A binder for this site on Cas2, a CRISPR-associated endoribonuclease from Methylorubrum extorquens, faces a mixed surface. Aromatic and aliphatic groups lie among charged side chains on the helices, next to largely polar loops. Covering nonpolar groups is generally favorable, but any polar group stripped of water needs a new partner.

Target sequence: MAVFLIAYDLVNERRGTHDYQPLWDELKRLGAHRTQFSLWLVSANNTTAEVRQHFQQFVDSNDRIWVTRLRKSQYDYANAIGGTNNWLSNNPPEA

Starting minibinder, 94 residues: MIKIKKLNLGGSLKVETKLKGKKLNILVAPNPDDPDDINFVINIEGLNFPIIIKFKDGKVKYYVREKHKKEAKKIIKEVKKTAKKVLKEVKKLQ

Computed backbone of the complex, before any changes:
Amino acid sequence: MAVFLIAYDLVNERRGTHDYQPLWDELKRLGAHRTQFSLWLVSANNTTAEVRQHFQQFVDSNDRIWVTRLRKSQYDYANAIGGTNNWLSNNPPEA
Amino acid sequence: MIKIKKLNLGGSLKVETKLKGKKLNILVAPNPDDPDDINFVINIEGLNFPIIIKFKDGKVKYYVREKHKKEAKKIIKEVKKTAKKVLKEVKKLQ
């Protein structure tokens, strides 16, 4: 299972730019963990492009989305939302 | 008319059909803990936003972003009817 970082920006959205419920529901259904406002960690047996294409379906055509695969020892963070350490311990990025 | 082409992330289905000549791409996102709790994420040819149809507890509700509610309201009855037909076909695969 690969681990991905998903970042999104809901263009021209005021309230709820980071807590868009249909996208949050899908991320939660997939066992994803929110580590920052609009930044989620997800584990999947898919390519980076497949992950991006999947979540693209939940947003408007002009919204922004980035997906990158995390590799063991090739990421770092500070002051992430609670549960990030535990989530990454349970879903360790591959080498 | 209803084509189920491939599985997506988390056991989701990709369904293709038409509504009044416009292509509908539907992502079917089931709840593994409740088979009667299903989300459809519907992207319609010509629209730049998705319409979410939630099937839960025998009820059918929809969601769009607030800025799209006026446009979605014009077509939502037909979208819901098509979604119900697709749901019947999807449940045959279960």

All structures and binding effects here are a prediction model's presumably reasonable guesses; none is measured.

Initially, the binder's strands cover target Pro22, His54, Gln57 and Phe58, while binder Arg65, Lys67 and His68 gather around target Asp60. Each candidate mutates the reference, the best binder so far, and its mutations carry forward only if it ranks higher.

The first candidate is Leu27Thr + Asn48His + Lys67Ile, and predicted binding is greatly weakened. In the reference, strand residue Leu27 rests against target His54, Gln57 and Phe58, loop residue Asn48 pairs backbones with target Ser61, and helix residue Lys67 forms a salt bridge with target Asp60. The variant cannot be placed reliably, so lost packing and lost charge are only possible causes.

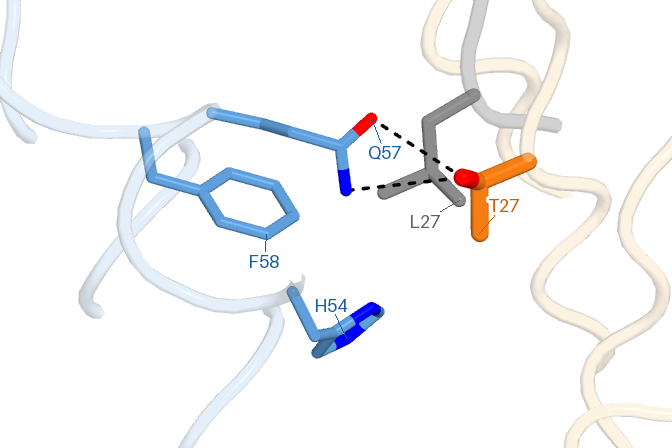
Leu27Thr near target His54, Gln57 and Phe58, with the old side chain gray, the new one orange and target residues blue. In every panel, a dashed line is a polar contact in that particular model; some don't hold up in repeat predictions, and the text doesn't count them.

Leu27Asp + Val41Ile looks like a far worse binder in the model, with no dependable binding geometry. Both original strand residues cover target Gln57 and Phe58. A short, strongly hydrated aspartate may suit that surface poorly, although the bulkier isoleucine could contribute.

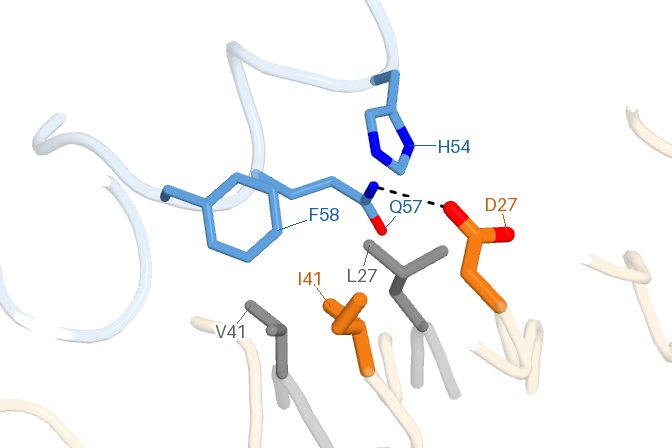
Leu27Asp + Val41Ile beside target His54, Gln57 and Phe58.

Phe49Glu + Pro50Phe + Lys67Arg is predicted to lose much of its affinity. No convincing complex forms. Binder Pro50 normally sits against target Phe58 and Val59, and replacing it may loosen its loop, while Glu49 could be repelled by target Asp60.

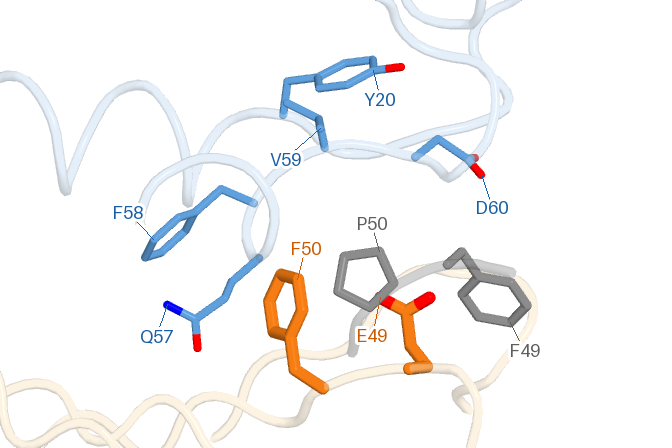
Pro50Phe + Phe49Glu near target Phe58, Val59 and Asp60.

With Leu9Phe + Tyr63Trp, predicted binding improves, and this becomes the reference. Binder Phe9, in a loop, keeps the backbone hydrogen bond to target Arg29 and the packing against Asn46 and His54, and also reaches target Glu50 and Val51. Strand residue Trp63 covers target Pro22 as tyrosine did. Fuller packing by Phe9 is a plausible explanation, but neither mutation is tested alone.

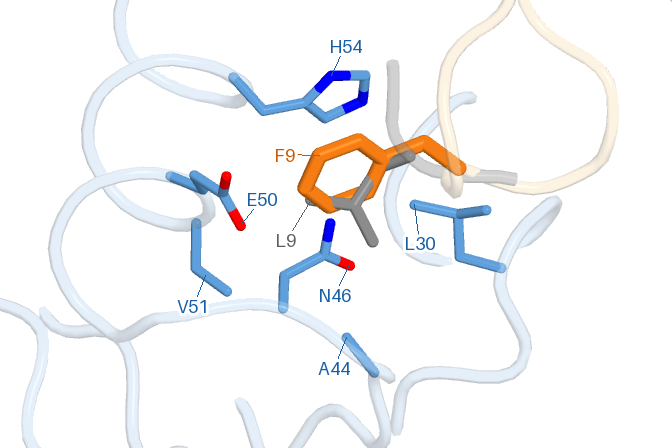
Leu9Phe among target Asn46, Glu50, Val51 and His54.

Phe9Ser + Pro32Gln + Pro50Asp is modelled as a much poorer binder, and its placement is uncertain. Binder Pro32 only grazes target Arg29, whereas Phe9 and Pro50 supply nonpolar packing, so small polar replacements at those loop positions are the likelier causes.

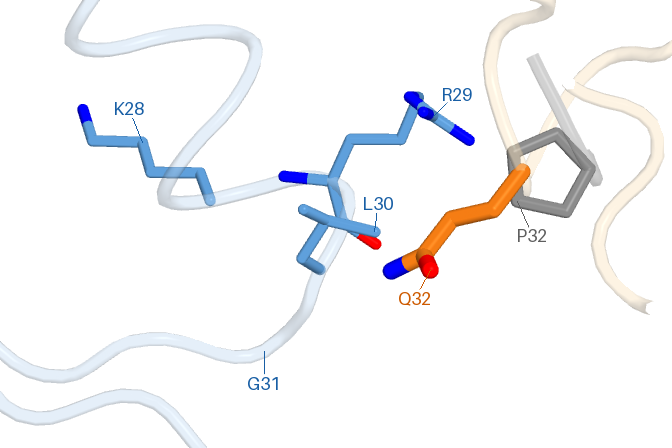
Pro32Gln, overlaid on the earlier design's pose, near target Lys28 and Arg29.

Phe49Val + Arg65Glu is expected to lose affinity sharply. In the reference, loop residue Arg65 forms salt bridges with target Glu13, Asp60 and Asp63, while Phe49 hardly meets the target. Reversing the charge amid these carboxylates probably causes repulsion, though there is no trustworthy structure to inspect.

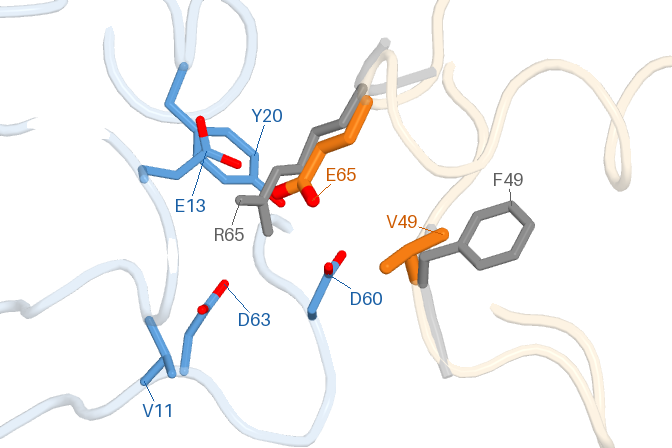
Arg65Glu + Phe49Val, overlaid on the earlier design's pose, near target Glu13, Asp60 and Asp63.

For Ala29Leu + Lys67Arg + Glu78Asp, predicted binding is essentially unchanged, and the reference stays. Strand residue Leu29 reaches target Glu26 and Phe58, but binder position 67 loses its salt bridge to target Asp60. These effects may cancel. Helix position 78 makes no lasting contact either way.

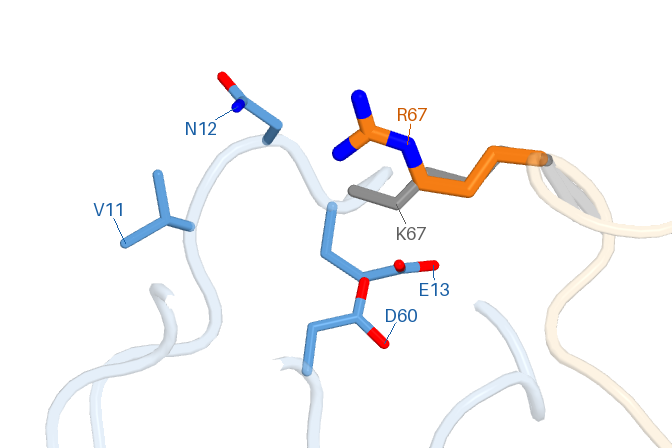
Lys67Arg near target Val11, Asn12 and Asp60.

Gly10Ile + Pro30Glu + Pro50Glu looks far worse in the prediction, which finds no secure docking arrangement. Binder Gly10 hydrogen-bonds through its backbone to target Arg29, and a branched residue may distort that loop. Binder Pro30 has little contact to lose, but removing Pro50 offers another explanation.

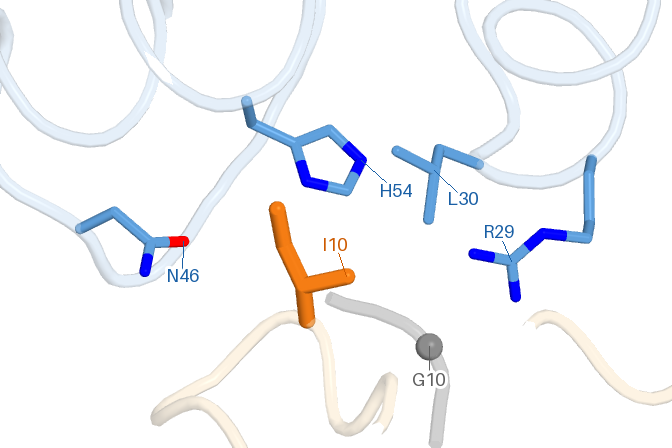
Gly10Ile, overlaid on the earlier design's pose, near target Arg29 and Leu30.

Pro30Gln + Asn48Gln + Lys67His is predicted to suffer a large loss of affinity. Binder Gln30 makes no stable contact, and Gln48 keeps its backbone pairing with target Ser61 while adding a hydrogen bond. Binder His67 touches target Asn12 instead of pairing with Asp60, and binder Arg65 loses target Glu13, suggesting weaker electrostatic attraction.

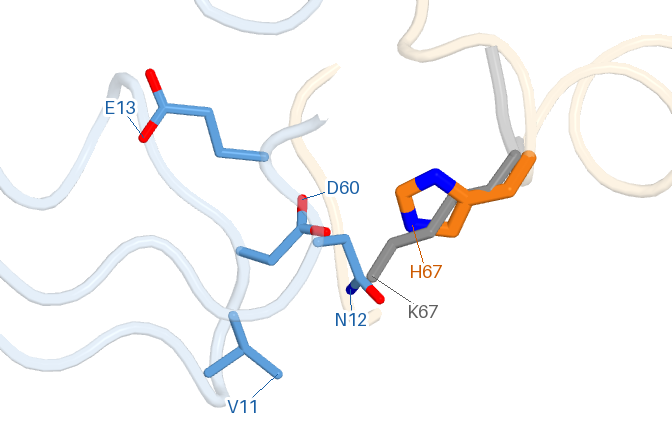
Lys67His near target Asn12, Glu13 and Asp60.

With Ala29Ile + Asn43Val + Ile52Phe, computed binding improves, giving a new reference. Binder Ile29 now lies against target Arg29 and Phe58, and binder Phe52 spans target Pro22 and Phe58. Binder Val43 trades a hydrogen bond to the backbone of target Gln57 for packing. Together, these strand mutations appear to enclose the target's aromatic ring more fully.

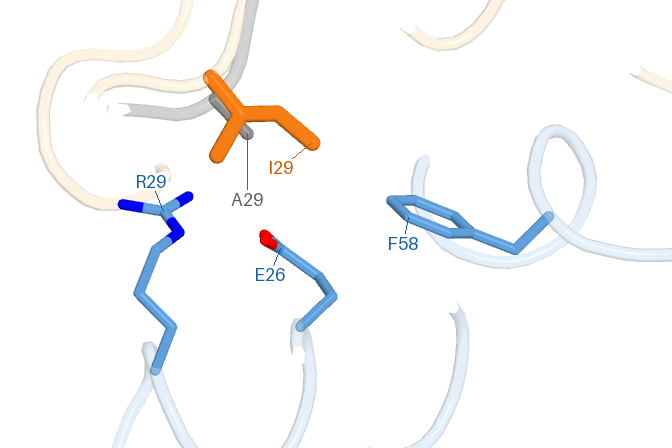
Ala29Ile beside target Glu26, Arg29 and Phe58.

Leu27Arg + His68Asn is modelled as neither better nor worse. Binder Arg27 leaves target Phe58 but still lies along His54 and Gln57, hydrogen-bonding to the histidine. Its long aliphatic stem may partly substitute for leucine. Helix residue Asn68 loses the hydrogen bond to target Asp60, possibly offsetting any gain.

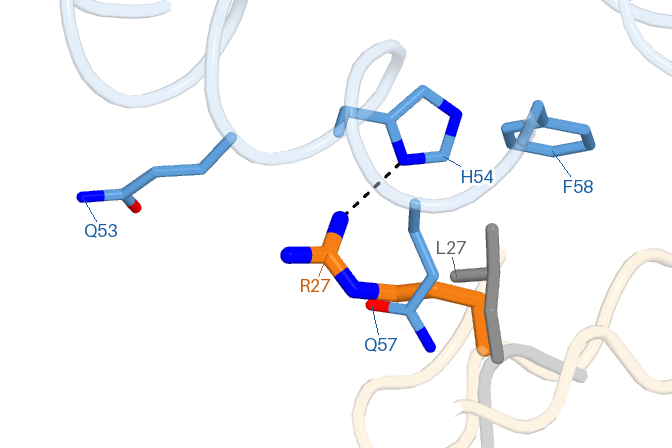
Leu27Arg beside target His54, Gln57 and Phe58.

Ile29Met + Val41Phe + Phe49Leu is expected to lose affinity. Binder Met29 additionally reaches target Glu26, and binder Phe41 reaches target Pro22, while Leu49 makes no steady contact. However, the binder shifts, and its Leu27 leaves target His54 and Gln57. The extra bulk may overfill an already packed region.

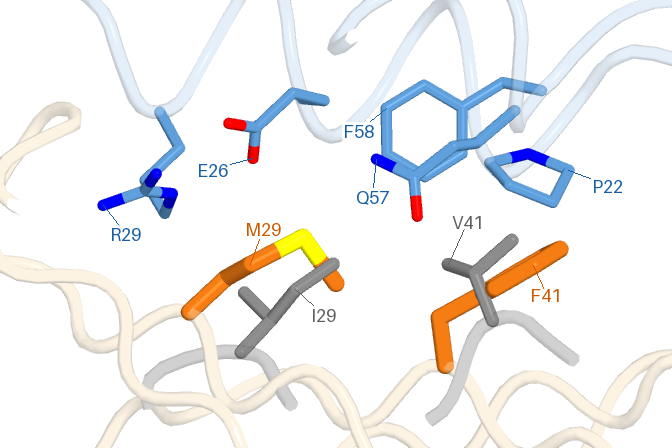
Ile29Met + Val41Phe near target Pro22, Glu26 and Phe58.

Glu16Thr + Asn31Tyr + Glu66Lys leaves predicted binding about the same. Loop residue Tyr31 gains packing against target Arg29, while binder Phe9 loses its backbone hydrogen bond to that residue, perhaps an even exchange. Binder positions 16 and 66 remain without persistent contacts.

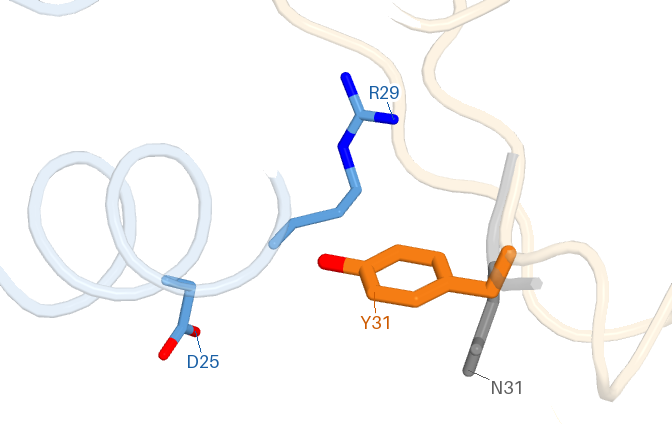
Asn31Tyr near target Asp25 and Arg29.

Phe49Lys + Pro50Tyr looks like a far weaker binder in the model, with no reliable placement. Binder Phe49 only brushes target Asp60, but Pro50 fits against target Phe58 and Val59. Aromatic and acidic replacements now share this outcome, suggesting that proline's compact, constrained ring matters, although it is never changed alone.

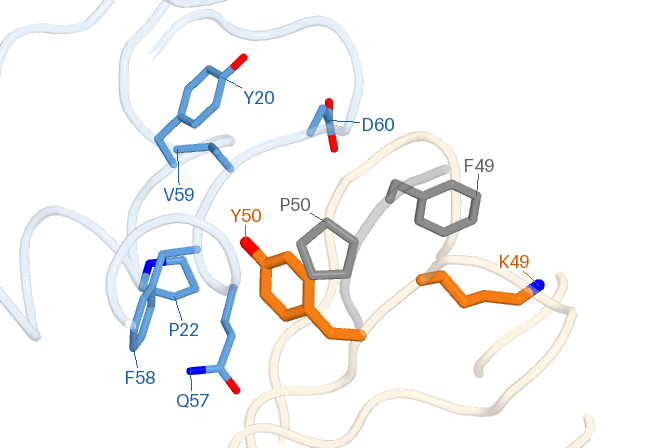
Pro50Tyr + Phe49Lys near target Phe58, Val59 and Asp60.

Phe9Gln + Ile29Arg + Trp63Ser is predicted to lose a great deal of affinity. Binder Gln9 hydrogen-bonds to target Asn46 but gives up Glu50 and Val51, and binder Ser63 no longer reaches target Tyr20 or Pro22. The new arginine pairs with target Glu26 yet approaches the target's own Arg29. Added polar bonds apparently cannot offset lost packing and charge repulsion.

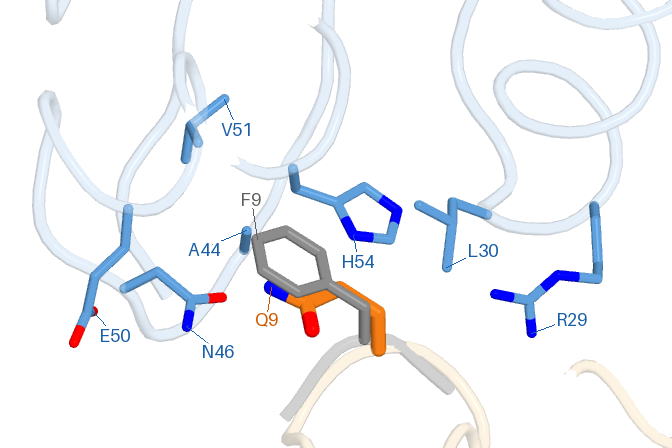
Phe9Gln among target Asn46, Glu50, Val51 and His54.

For Asn48Tyr + Phe49Ile + His68Arg, computed binding is greatly weakened. Binder Tyr48 touches target Ser61 without the former backbone pairing, binder Arg68 loses histidine's hydrogen bond to target Asp60, and Ile49 remains peripheral. Because losing the histidine was tolerated earlier, disruption of the binder loop may matter more, especially as its Pro50 also leaves target Phe58.

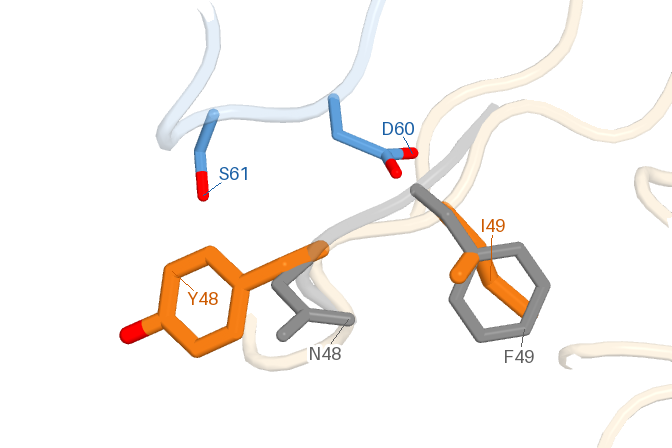
Asn48Tyr + Phe49Ile beside target Asp60 and Ser61.

Val15Ala + Glu66Lys + Lys67Arg is modelled as a better binder and becomes the reference. Where Lys67 paired with target Glu13 and Asp60, Arg67 bridges target Asp19 and Asp60, hydrogen-bonds to Tyr20 and rests against Asn12. Binder Lys66 just grazes target Asp19, and strand residue Ala15 makes no lasting contact. Arginine's broad guanidinium group and the added positive charge plausibly suit these acidic loops. Both helix mutations appeared separately in neutral candidates, however, so the benefit may depend on context.

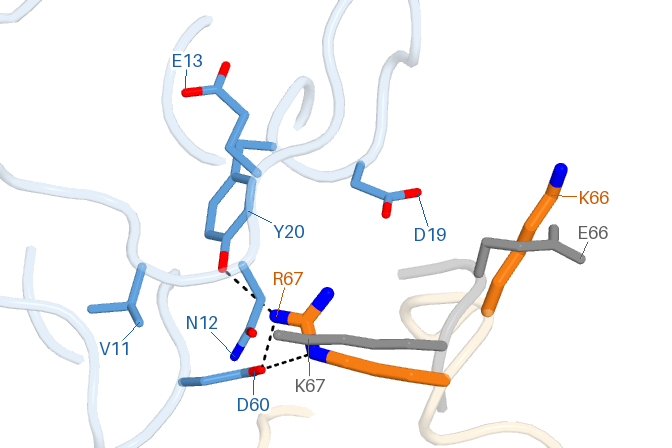
Lys67Arg + Glu66Lys near target Asn12, Asp19, Tyr20 and Asp60.

Lys66Asp + Arg67Phe is expected to lose affinity heavily, and no credible complex emerges. Phenylalanine cannot reproduce arginine's salt bridges to target Asp19 and Asp60, and the new aspartate probably adds repulsion there.

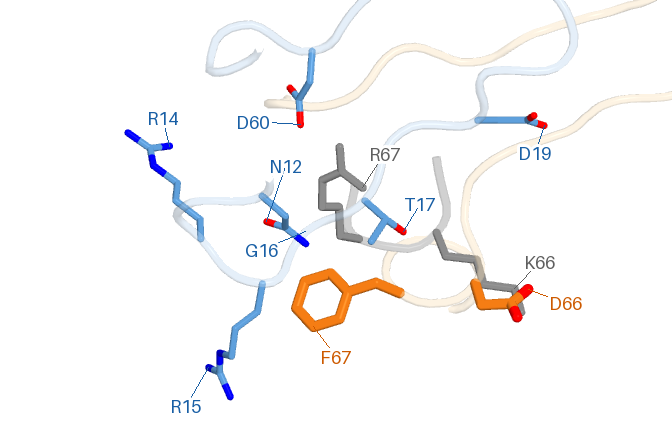
Arg67Phe + Lys66Asp near target Asn12, Asp19 and Asp60.

The best design overall carries Leu9Phe + Val15Ala + Ala29Ile + Asn43Val + Ile52Phe + Tyr63Trp + Glu66Lys + Lys67Arg. It is predicted to bind far better than the start, with a confidently modelled interface.

Final sequence: MIKIKKLNFGGSLKAETKLKGKKLNILVIPNPDDPDDINFVIVIEGLNFPIFIKFKDGKVKYWVRKRHKKEAKKIIKEVKKTAKKVLKEVKKLQ

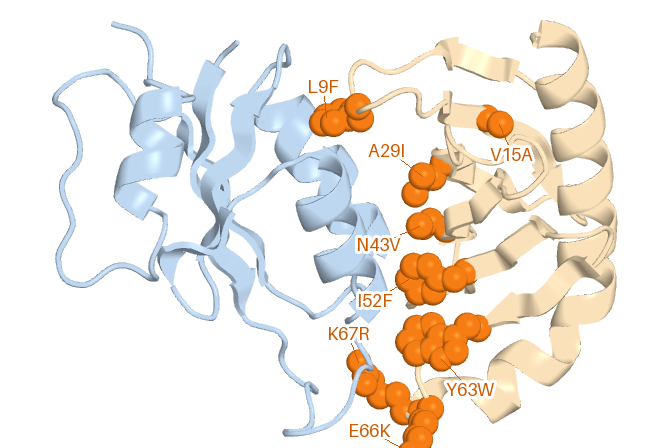
The final complex, with the target pale blue, the binder pale orange and side chains that differ from the start as orange spheres.

The predictions favor a nonpolar binder face of Leu27, Ile29, Val41, Val43, Pro50 and Phe52 over target Gln57 and Phe58. Aromatic residues extend it, with binder Phe9 against target Val51 and His54 and binder Trp63 against target Pro22. Backbone hydrogen bonds tie binder Phe9 and Gly10 to target Arg29, and binder Asn48 to target Ser61. Around target Asp19 and Asp60, the preference is for cations and hydrogen-bond donors, supplied by binder Arg65, Arg67 and His68.

Because the mutations come in groups, individual rules remain inferences. Within that limit, the predictions argue against replacing binder Pro50 or Gly10, putting short polar residues at positions 9, 27 or 63, crowding positions 29 and 41, and removing or reversing the positive charge that faces the target's acidic loops.